# Sequence changes in a nanobody against general transcription factor II-I repeat domain-containing protein 1

The target was general transcription factor II-I repeat domain-containing protein 1.

Target sequence: GSSGSSGLREQVQDLFNKKYGEALGIKYPVQVPYKRIKSNPGSVIIEGLPPGIPFRKPCTFGSQNLERILAVADKIKFTVTRPFQGLIPKPDESGPSSG

Starting nanobody, numbered sequentially along the chain: QVQLVESGGGLVQTGGSLRLSCAASGRTSSLKTMGWFRQAPGKEREFVSSILWIDGIAFYANSVKGRFTISRDNAKNTVYLQMNSLKAEDTAVYYCAASSRFLIGDDLEDEYDYWGQGTQVTVSS

Computed backbone of the complex, before any changes:
């Protein structure tokens, strides 16, 4: 891809999706549910973002903010405090799959 | 590009069963999530079920949990929705959808890249 802001947006999107998957106990990137988080503040807590940068869809940031986010990638952590209605993730649930 | 074609809809009585199919064609190797949505007359389209392509883990809306089962056939690039114990409120047009991203959650409709034409399911009492 491009080395411009669209490439940076993809990198930050992948980063956020990876960190969200980790918060769910999933080994691969999972799409962050931005609309649901916006409607339910506090259902997902995001820590480690650079000062002055709110949590938003990566497409809403300019390249300076995207670069700042990527620079602190190892500090970014998602925590799911309340499962979304209809999809209640349960790590290591005793379902049909034993994994 | 990916094309999705639903089939299996029809008329059934309350308590009956139907099996919907969605065949994917085109560049299907990029797909990570497939799912079903439905839209009843006068209502917003709503999430029904989804399945992750990599490991087959399935998710369900609370309104269908225990009655509907999603599954896939890797060889046919097809997903199925087995609908049991059907109720009048299950009457809707059912849409197959697919995404190149792993999607978990019921409020991610705008993250699905490909959509089928829909198949009508009518549950009569």
């Amino acid at each position: 891809g491009s080395s411009g802001s669209s490439g940076l947006r993809e990198q930050v999107q992948d980063l956020f999706n990876k960190k969200y998957g980790e918060a769910l106990g999933i080994k691969y990137p999972v799409q962050v549910p931005y609309k649901r988080i916006k409607s339910n503040p506090g259902s997902v807590i995001i820590e480690g973002l650079p000062p002055g940068i709110p949590f938003r869809k990566p497409c809403t940031f300019g390249s300076q903010n995207l670069e700042r986010i990527l620079a602190v990638a190892d500090k970014i952590k998602f925590t799911v405090t309340r499962p979304f209605q209809g999809l209640i993730p349960k790590p290591d649930e005793s379902g049909p799959s034993s994994g | 590009q990916v094309q999705l074609v639903e089939s299996g809809g029809g008329l059934v009585q309350t308590g009956g069963s139907l099996r919907l199919s969605c065949a994917a064609s085109g560049r299907t190797s990029s797909l990570k999530t497939m799912g079903w949505f439905r839209q009843a007359p006068g209502k917003e389209r709503e999430f029904v079920s989804s399945i992750l392509w990599i490991d087959g883990i399935a998710f369900y809306a609370n309104s269908v949990k225990g009655r509907f089962t999603i599954s896939r056939d890797n060889a046919k690039n097809t997903v199925y929705l087995q609908m049991n114990s059907l109720k009048a409120e299950d009457t809707a047009v059912y849409y197959c959808a697919a995404s190149s991203r792993f999607l978990i959650g019921d409020d991610l409709e705008d993250e699905y890249d490909y959509w089928g034409q829909g198949t009508q399911v009518t549950v009569s009492s």

All structures and binding outcomes are predictions drawn from modelled interfaces, not measurements.

(1) The Arg101Ser change was predicted to be neutral for binding. In the binder's CDR3 loop, Arg101 had formed a hydrogen bond with target Gln31, whereas the much shorter serine only grazed that residue. The bond therefore appeared to contribute little. The starting design remained the running best.

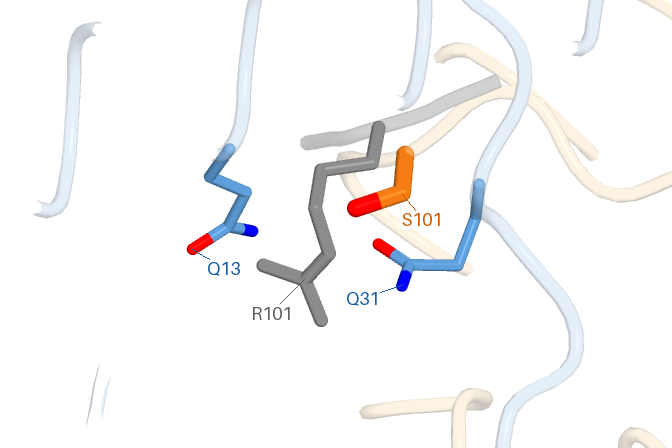
Arg101Ser near target Gln13 and Gln31, with the old side chain in gray, the new one in orange and target residues in blue. Dashes in these pictures mark polar contacts in a single prediction; some don't hold up in repeat predictions, and the text doesn't count them.

(2) For the mutant combining Arg101Trp, Gly105Pro and Asp107Lys, the predicted verdict was a greatly impaired binder. In the original CDR3, Arg101 hydrogen-bonded to target Gln31, Gly105 brushed target Leu87, and Asp107 lay against target Arg36. The mutant could not be placed reliably on the target and was dropped. Lysine may have been repelled by the arginine, or proline may have strained the loop, but no change was isolated.

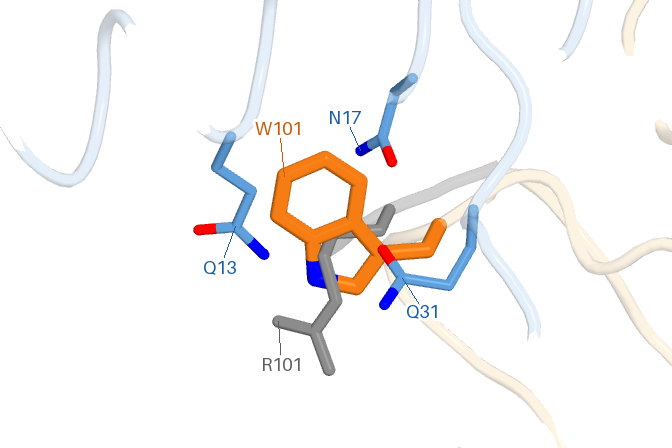
Arg101Trp with target Gln13, Asn17 and Gln31.

(3) Trp53Leu, Asp55Asn and Asp113Asn, when placed in the running best, seemed highly unfavorable to predicted binding. Of the original residues, only Asp55 in CDR2 had a consistent partner, resting against target Tyr28 and hydrogen-bonding to it. Neither Trp53 in CDR2 nor Asp113 in CDR3 engaged the target steadily. Position 55 was thus the likeliest source of the loss, although the mutant gave no dependable structure in which to check this.

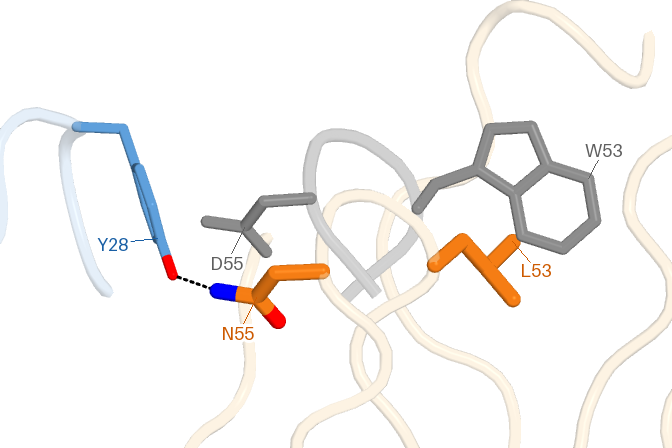
Asp55Asn and Trp53Leu with target Tyr28.

(4) With the running best as the baseline, Phe102Tyr and Glu111Asp lowered predicted affinity. In CDR3, Phe102 had rested on target Tyr28 and Pro29 and formed a backbone hydrogen bond with target Gln31, which binder Glu111 also contacted. The changes added a hydroxyl to the ring and shortened the acidic side chain by one carbon. The mutant's position on the target was uncertain, so contacts could not show which mattered.

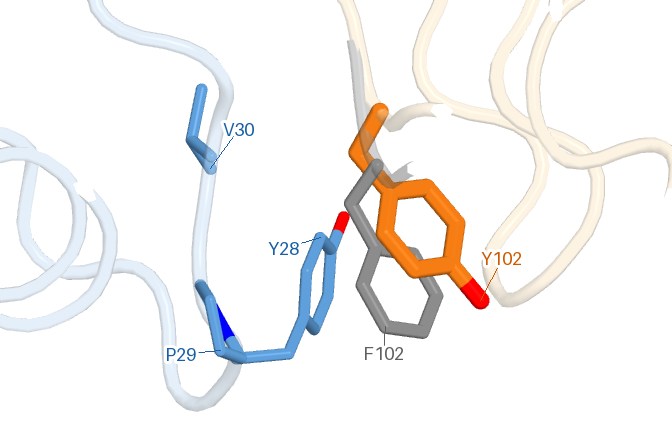
Phe102Tyr with target Tyr28, Pro29 and Val30.

(5) With Ile104Trp, Leu108Trp and Glu111Ser, the binder was expected to grip the target far less well. The original CDR3 side chains had lain against target Val30, Pro33 and Gln31, respectively, and no trustworthy arrangement emerged for their replacements. The bulky indole rings may have overfilled spaces suited to aliphatic side chains, while serine may have been too short to reach target Gln31.

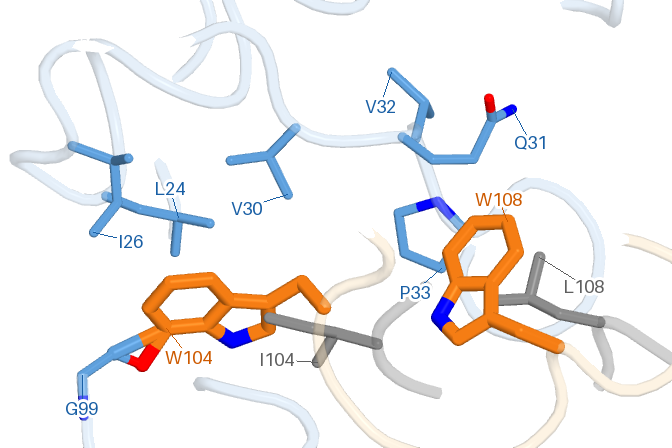
Ile104Trp and Leu108Trp with target residues including Val30, Gln31 and Pro33.

(6) The Gly105Ser change was computed to be neutral for binding. Glycine at this CDR3 position had only skimmed target Leu87. Serine settled against target Pro33, and binder Leu108 gained contact with target Gln31. There appeared to be room for a small side chain, but the added contacts brought no clear benefit, and glycine was retained.

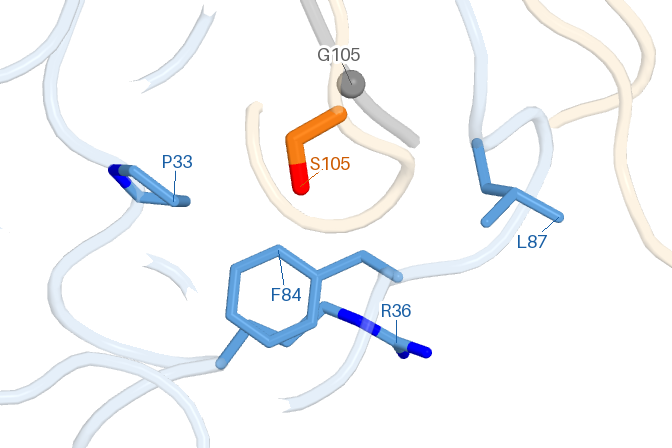
Gly105Ser with target Pro33, Arg36, Phe84 and Leu87.

(7) For the Leu52Ile mutant, the predicted verdict was a greatly improved binder. This CDR2 residue lay against target Tyr28 both before and after the change, but the nanobody shifted on the target, and binder Phe59 and Ile104 gained contact with target Phe84. Isoleucine branches closer to the backbone than leucine does, and that difference in shape may have favored a seating that buried more hydrophobic surface elsewhere. The mutant became the running best.

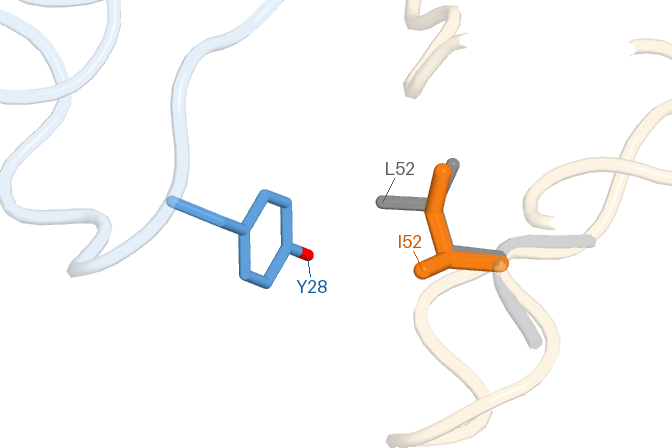
Leu52Ile beside target Tyr28, with the old binder laid onto the new pose.

(8) Ile57Leu and Phe102Tyr, when placed in the running best, seemed favorable to predicted binding. Residue 57 in CDR2 stayed against target Leu87. Tyr102 preserved the contacts with target Tyr28 and Pro29 and the backbone bond to target Gln31, while binder Ile104 lost touch with target Phe84. These contacts did not explain the gain, and neither change could be credited alone. Tyrosine was evidently acceptable here, which suggested that mutant 4 had suffered from Glu111Asp or from its different background. Both changes were carried forward.

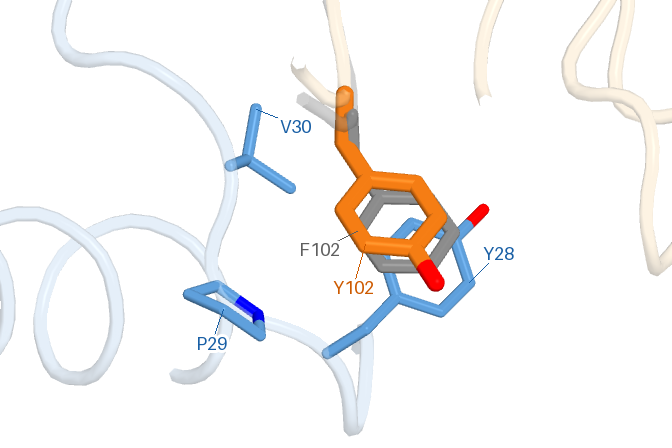
Phe102Tyr beside target Tyr28, Pro29 and Val30.

(9) Relative to the running best, Gly56Glu and Phe59Trp kept predicted affinity at baseline. In CDR2, Gly56 had made glancing contact with target Lys90, but glutamate found no lasting partner despite its complementary charge. Phe59 had spanned target Phe84, Gln85, Gly86 and Leu87, of which tryptophan retained Gly86 and Leu87. A larger ring apparently offered no advantage on this loop, and neither change was kept.

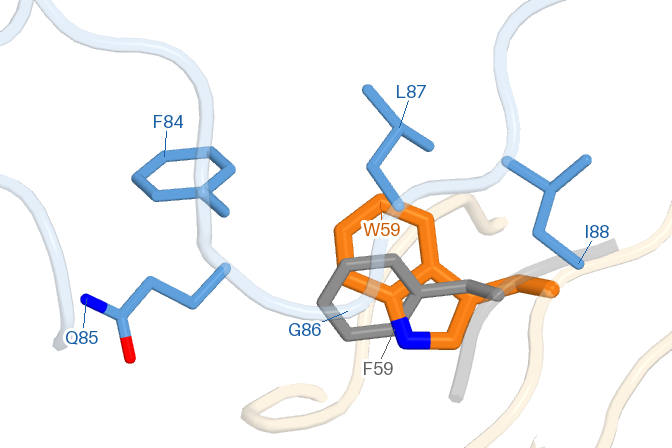
Phe59Trp with the target segment from Phe84 to Ile88.

(10) With Phe59Val and Tyr102Trp, the binder was predicted to grip the target about as well as before. Valine still reached target Phe84, Gly86 and Leu87, and tryptophan reproduced the contacts of Tyr102. Elsewhere, binder Lys65 gained a hydrogen bond to the backbone of target Gln85, binder Asp106 met target Phe84, and binder Asp107 formed a salt bridge with target Arg36. Both changed positions seemed tolerant of size, although opposing effects could have cancelled. The running best was unchanged.

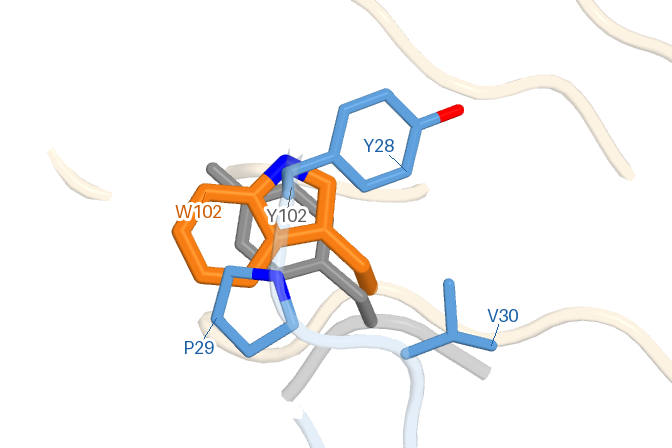
Tyr102Trp with target Tyr28, Pro29 and Val30.

(11) The Ile104Val and Glu111Ser changes were predicted to hurt binding severely. Valine kept the contact with target Val30 and added target Leu24 and Ile26, but serine lost the contact with target Gln31. The nanobody shifted, separating binder Tyr60 from target Ile88 and breaking the bond from binder Arg101 to target Gln31. The salt bridge to target Arg36 passed from binder Asp106 to Asp107. Shortening both side chains may have unsettled the wider interface, despite the new contacts around valine.

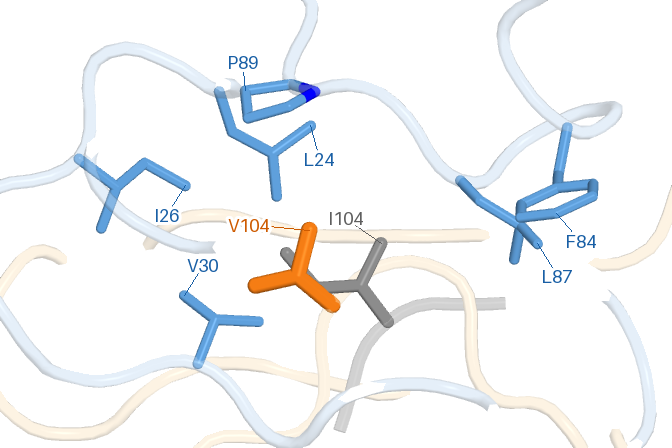
Ile104Val with target Leu24, Ile26, Val30, Phe84, Leu87 and Pro89.

(12) For the Leu108Ile mutant, the computed verdict was an impaired binder. Either side chain at this CDR3 position rested on target Pro33, and binder Asn62 gained contact with target Gln85, so the contacts did not account for the decline. Leucine's shape may simply have fitted the proline ring better. The same exchange that had helped at position 52 was not adopted here.

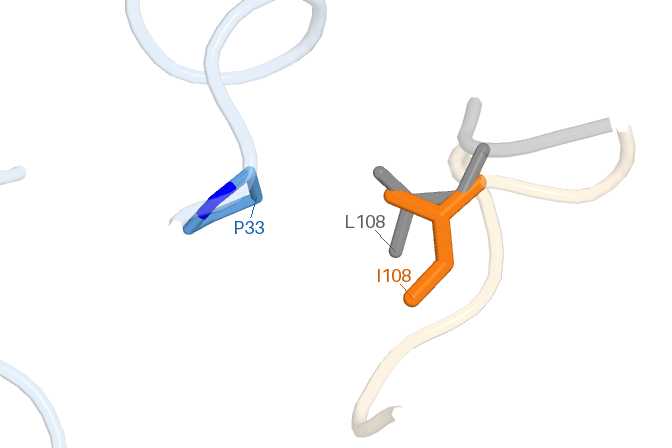
Leu108Ile with target Pro33.

(13) Asp55Trp, Phe59Leu and Asp110Trp, when introduced into the running best, seemed highly unfavorable to predicted binding. Asp55 had hydrogen-bonded to target Tyr28, Phe59 had covered the target loop from Phe84 to Leu87, and Asp110 in CDR3 had formed a salt bridge with target Lys35. No reliable complex was obtained for the mutant. Replacing small acidic side chains with large rings plausibly cost polar interactions and caused crowding, but the effects could not be separated.

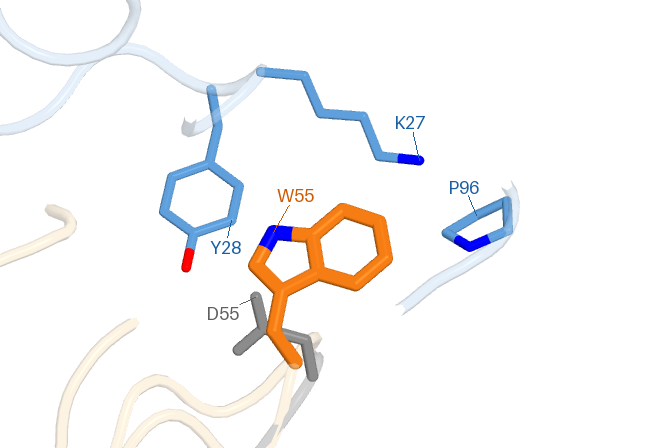
Asp55Trp near target Lys27, Tyr28 and Pro96, with the mutant laid onto the earlier design's pose.

(14) With the running best as the baseline, Trp53Leu, Phe59Met and Arg101Lys raised predicted affinity. Residue 53 still had no regular partner on the target. Methionine kept target Gly86 and Leu87 but gave up Phe84 and Gln85, and lysine only grazed target Gln31, to which arginine had hydrogen-bonded. Binder Leu57 gained contact with target Pro89. Flexible methionine may have let CDR2 settle more closely on the target loop, but the contacts explained the gain poorly and no change was isolated. All three were carried forward.

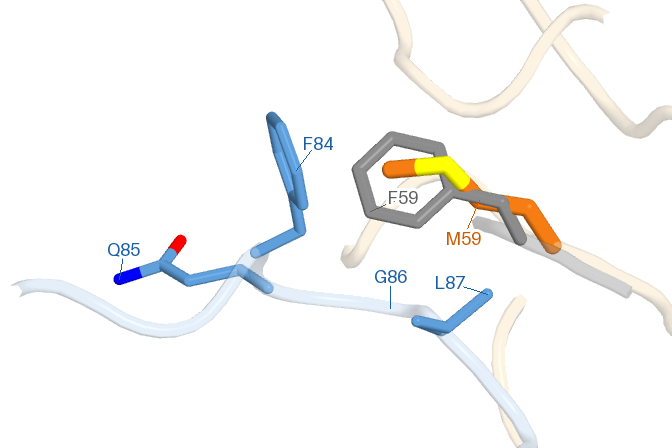
Phe59Met with target Phe84, Gln85, Gly86 and Leu87.

(15) With Asp110Tyr, the binder was expected to grip the target about equally well. The salt bridge to target Lys35 gave way to packing of the tyrosine against the same residue, and binder Leu57 lost contact with target Pro89. Lysine offers a hydrocarbon stem as well as a charged tip, so one kind of interaction may have replaced the other. Asp110 was retained.

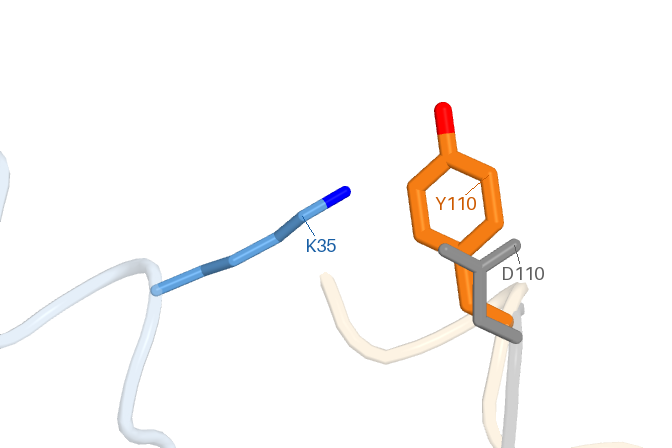
Asp110Tyr with target Lys35.

(16) The Asp55Asn, Leu57Pro and Ile104Asp changes were computed to hurt binding greatly. In the running best, Asp55 engaged target Tyr28, Leu57 lay on target Leu87 and Pro89, and Ile104 sat among target Val30, Phe84 and Leu87. The mutant's placement could not be established. Burying a carboxylate in that hydrophobic patch would probably be costly, and proline could distort CDR2, but any of the changes might have contributed.

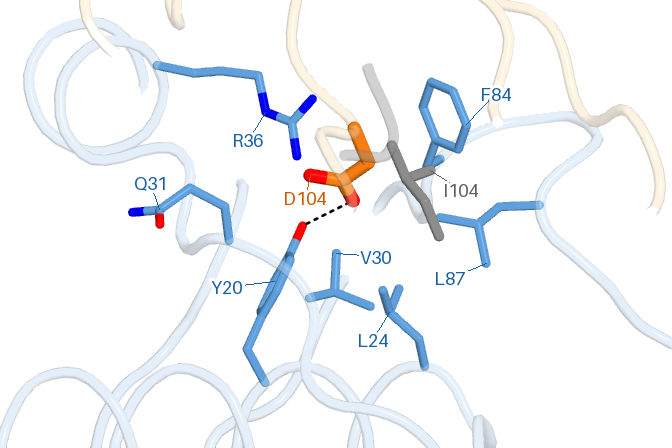
Ile104Asp with target residues including Val30, Phe84 and Leu87.

(17) For Asp55Asn alone, the predicted verdict was a greatly impaired binder. Asparagine still hydrogen-bonded to target Tyr28 but no longer packed against it, a modest difference for so large a loss. The two side chains are similar in size, which pointed to a need for the carboxylate, generally a stronger hydrogen-bond acceptor than an amide. This change may also have been enough to account for mutants 3 and 16.

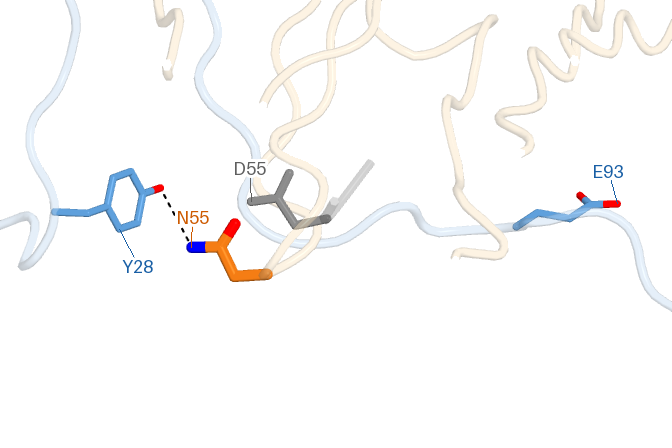
Asp55Asn with target Tyr28 and Glu93.

(18) Compared with the running best, Leu57Trp lowered predicted affinity. Tryptophan kept leucine's contacts with target Leu87 and Pro89 and extended to target Lys90, but binder Asp110 lost its salt bridge with target Lys35. That bridge had been replaceable in mutant 15, so its loss was an uncertain explanation. The larger ring may instead have compromised the overall fit.

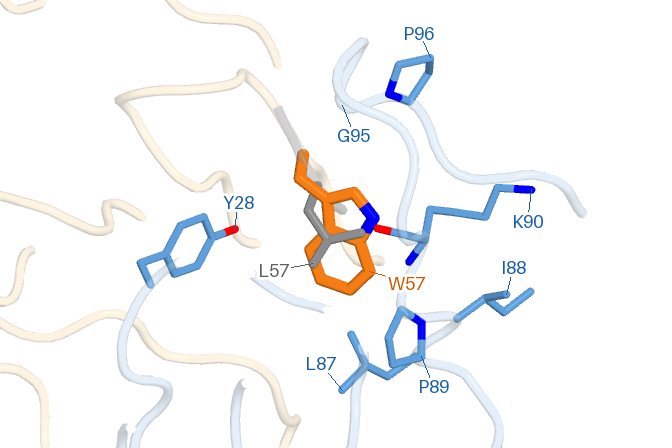
Leu57Trp with target residues including Leu87, Pro89 and Lys90.

(19) Tyr102Arg, when placed in the running best, seemed highly unfavorable to predicted binding. Arginine preserved the backbone bond to target Gln31 and the contact with target Tyr28, but not that with target Pro29. Binder Ile54 parted from target Tyr28, and binder Glu111 lost contact with target Gln31 as binder Lys101 gained it. Since phenylalanine, tyrosine and tryptophan had each covered both Tyr28 and Pro29, this part of the target appeared to need an aromatic partner.

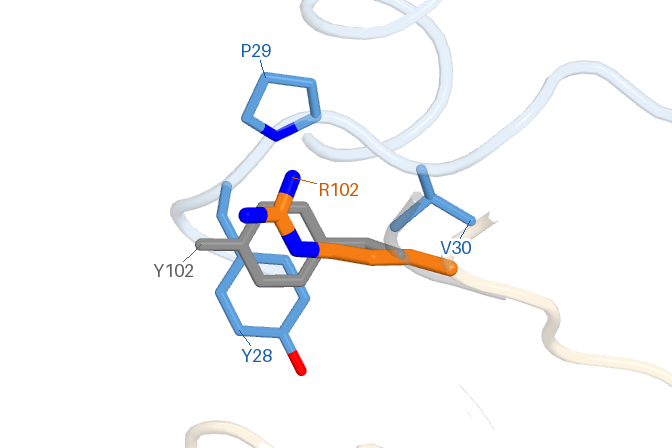
Tyr102Arg with target Tyr28, Pro29 and Val30.

The best design overall was mutant 14, which carried Leu52Ile, Trp53Leu, Ile57Leu, Phe59Met, Arg101Lys and Phe102Tyr. It was predicted to bind far better than the starting nanobody, and its interface was modelled with confidence.

Final sequence: QVQLVESGGGLVQTGGSLRLSCAASGRTSSLKTMGWFRQAPGKEREFVSSIILIDGLAMYANSVKGRFTISRDNAKNTVYLQMNSLKAEDTAVYYCAASSKYLIGDDLEDEYDYWGQGTQVTVSS

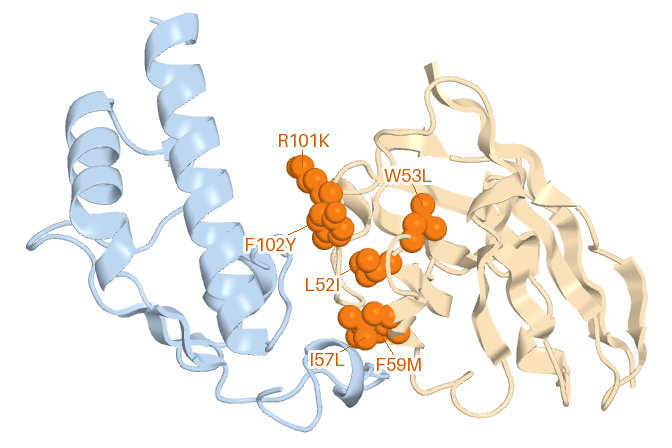
The final complex, with the target in pale blue, the binder in pale orange and side chains that differ from the start as orange spheres.

The predictions favored a binder that surrounded target Tyr28 with Ile52, Ile54, Asp55 and an aromatic residue at position 102. The clearest preferences were for isoleucine over leucine at 52, aspartate over asparagine at 55, and tyrosine over arginine at 102. Along the target loop from Phe84 to Pro89, they favored a medium-sized hydrophobic residue at binder position 57 and accepted several hydrophobic shapes at 59. Backbone hydrogen bonds there joined binder Ala58 and Tyr60 to target Ile88 and Gly86, respectively.

In CDR3, the favored design placed Ile104 among target Val30, Phe84 and Leu87, Leu108 on target Pro33, and Leu103 and Glu111 against target Gln31. Its acidic Asp106 and Asp107 paired with target Arg36, and Asp110 with target Lys35. Binder positions 101, 105 and 110 each tolerated some change. The predictions argued against removing the charge at 55, losing the ring at 102, or placing tryptophan at 57 or isoleucine at 108. They also favored keeping Ile104 and Glu111, although these were altered only alongside other residues. Additional contacts alone were a poor guide to predicted affinity, which appeared to depend more on the shape and charge of the side chains making them.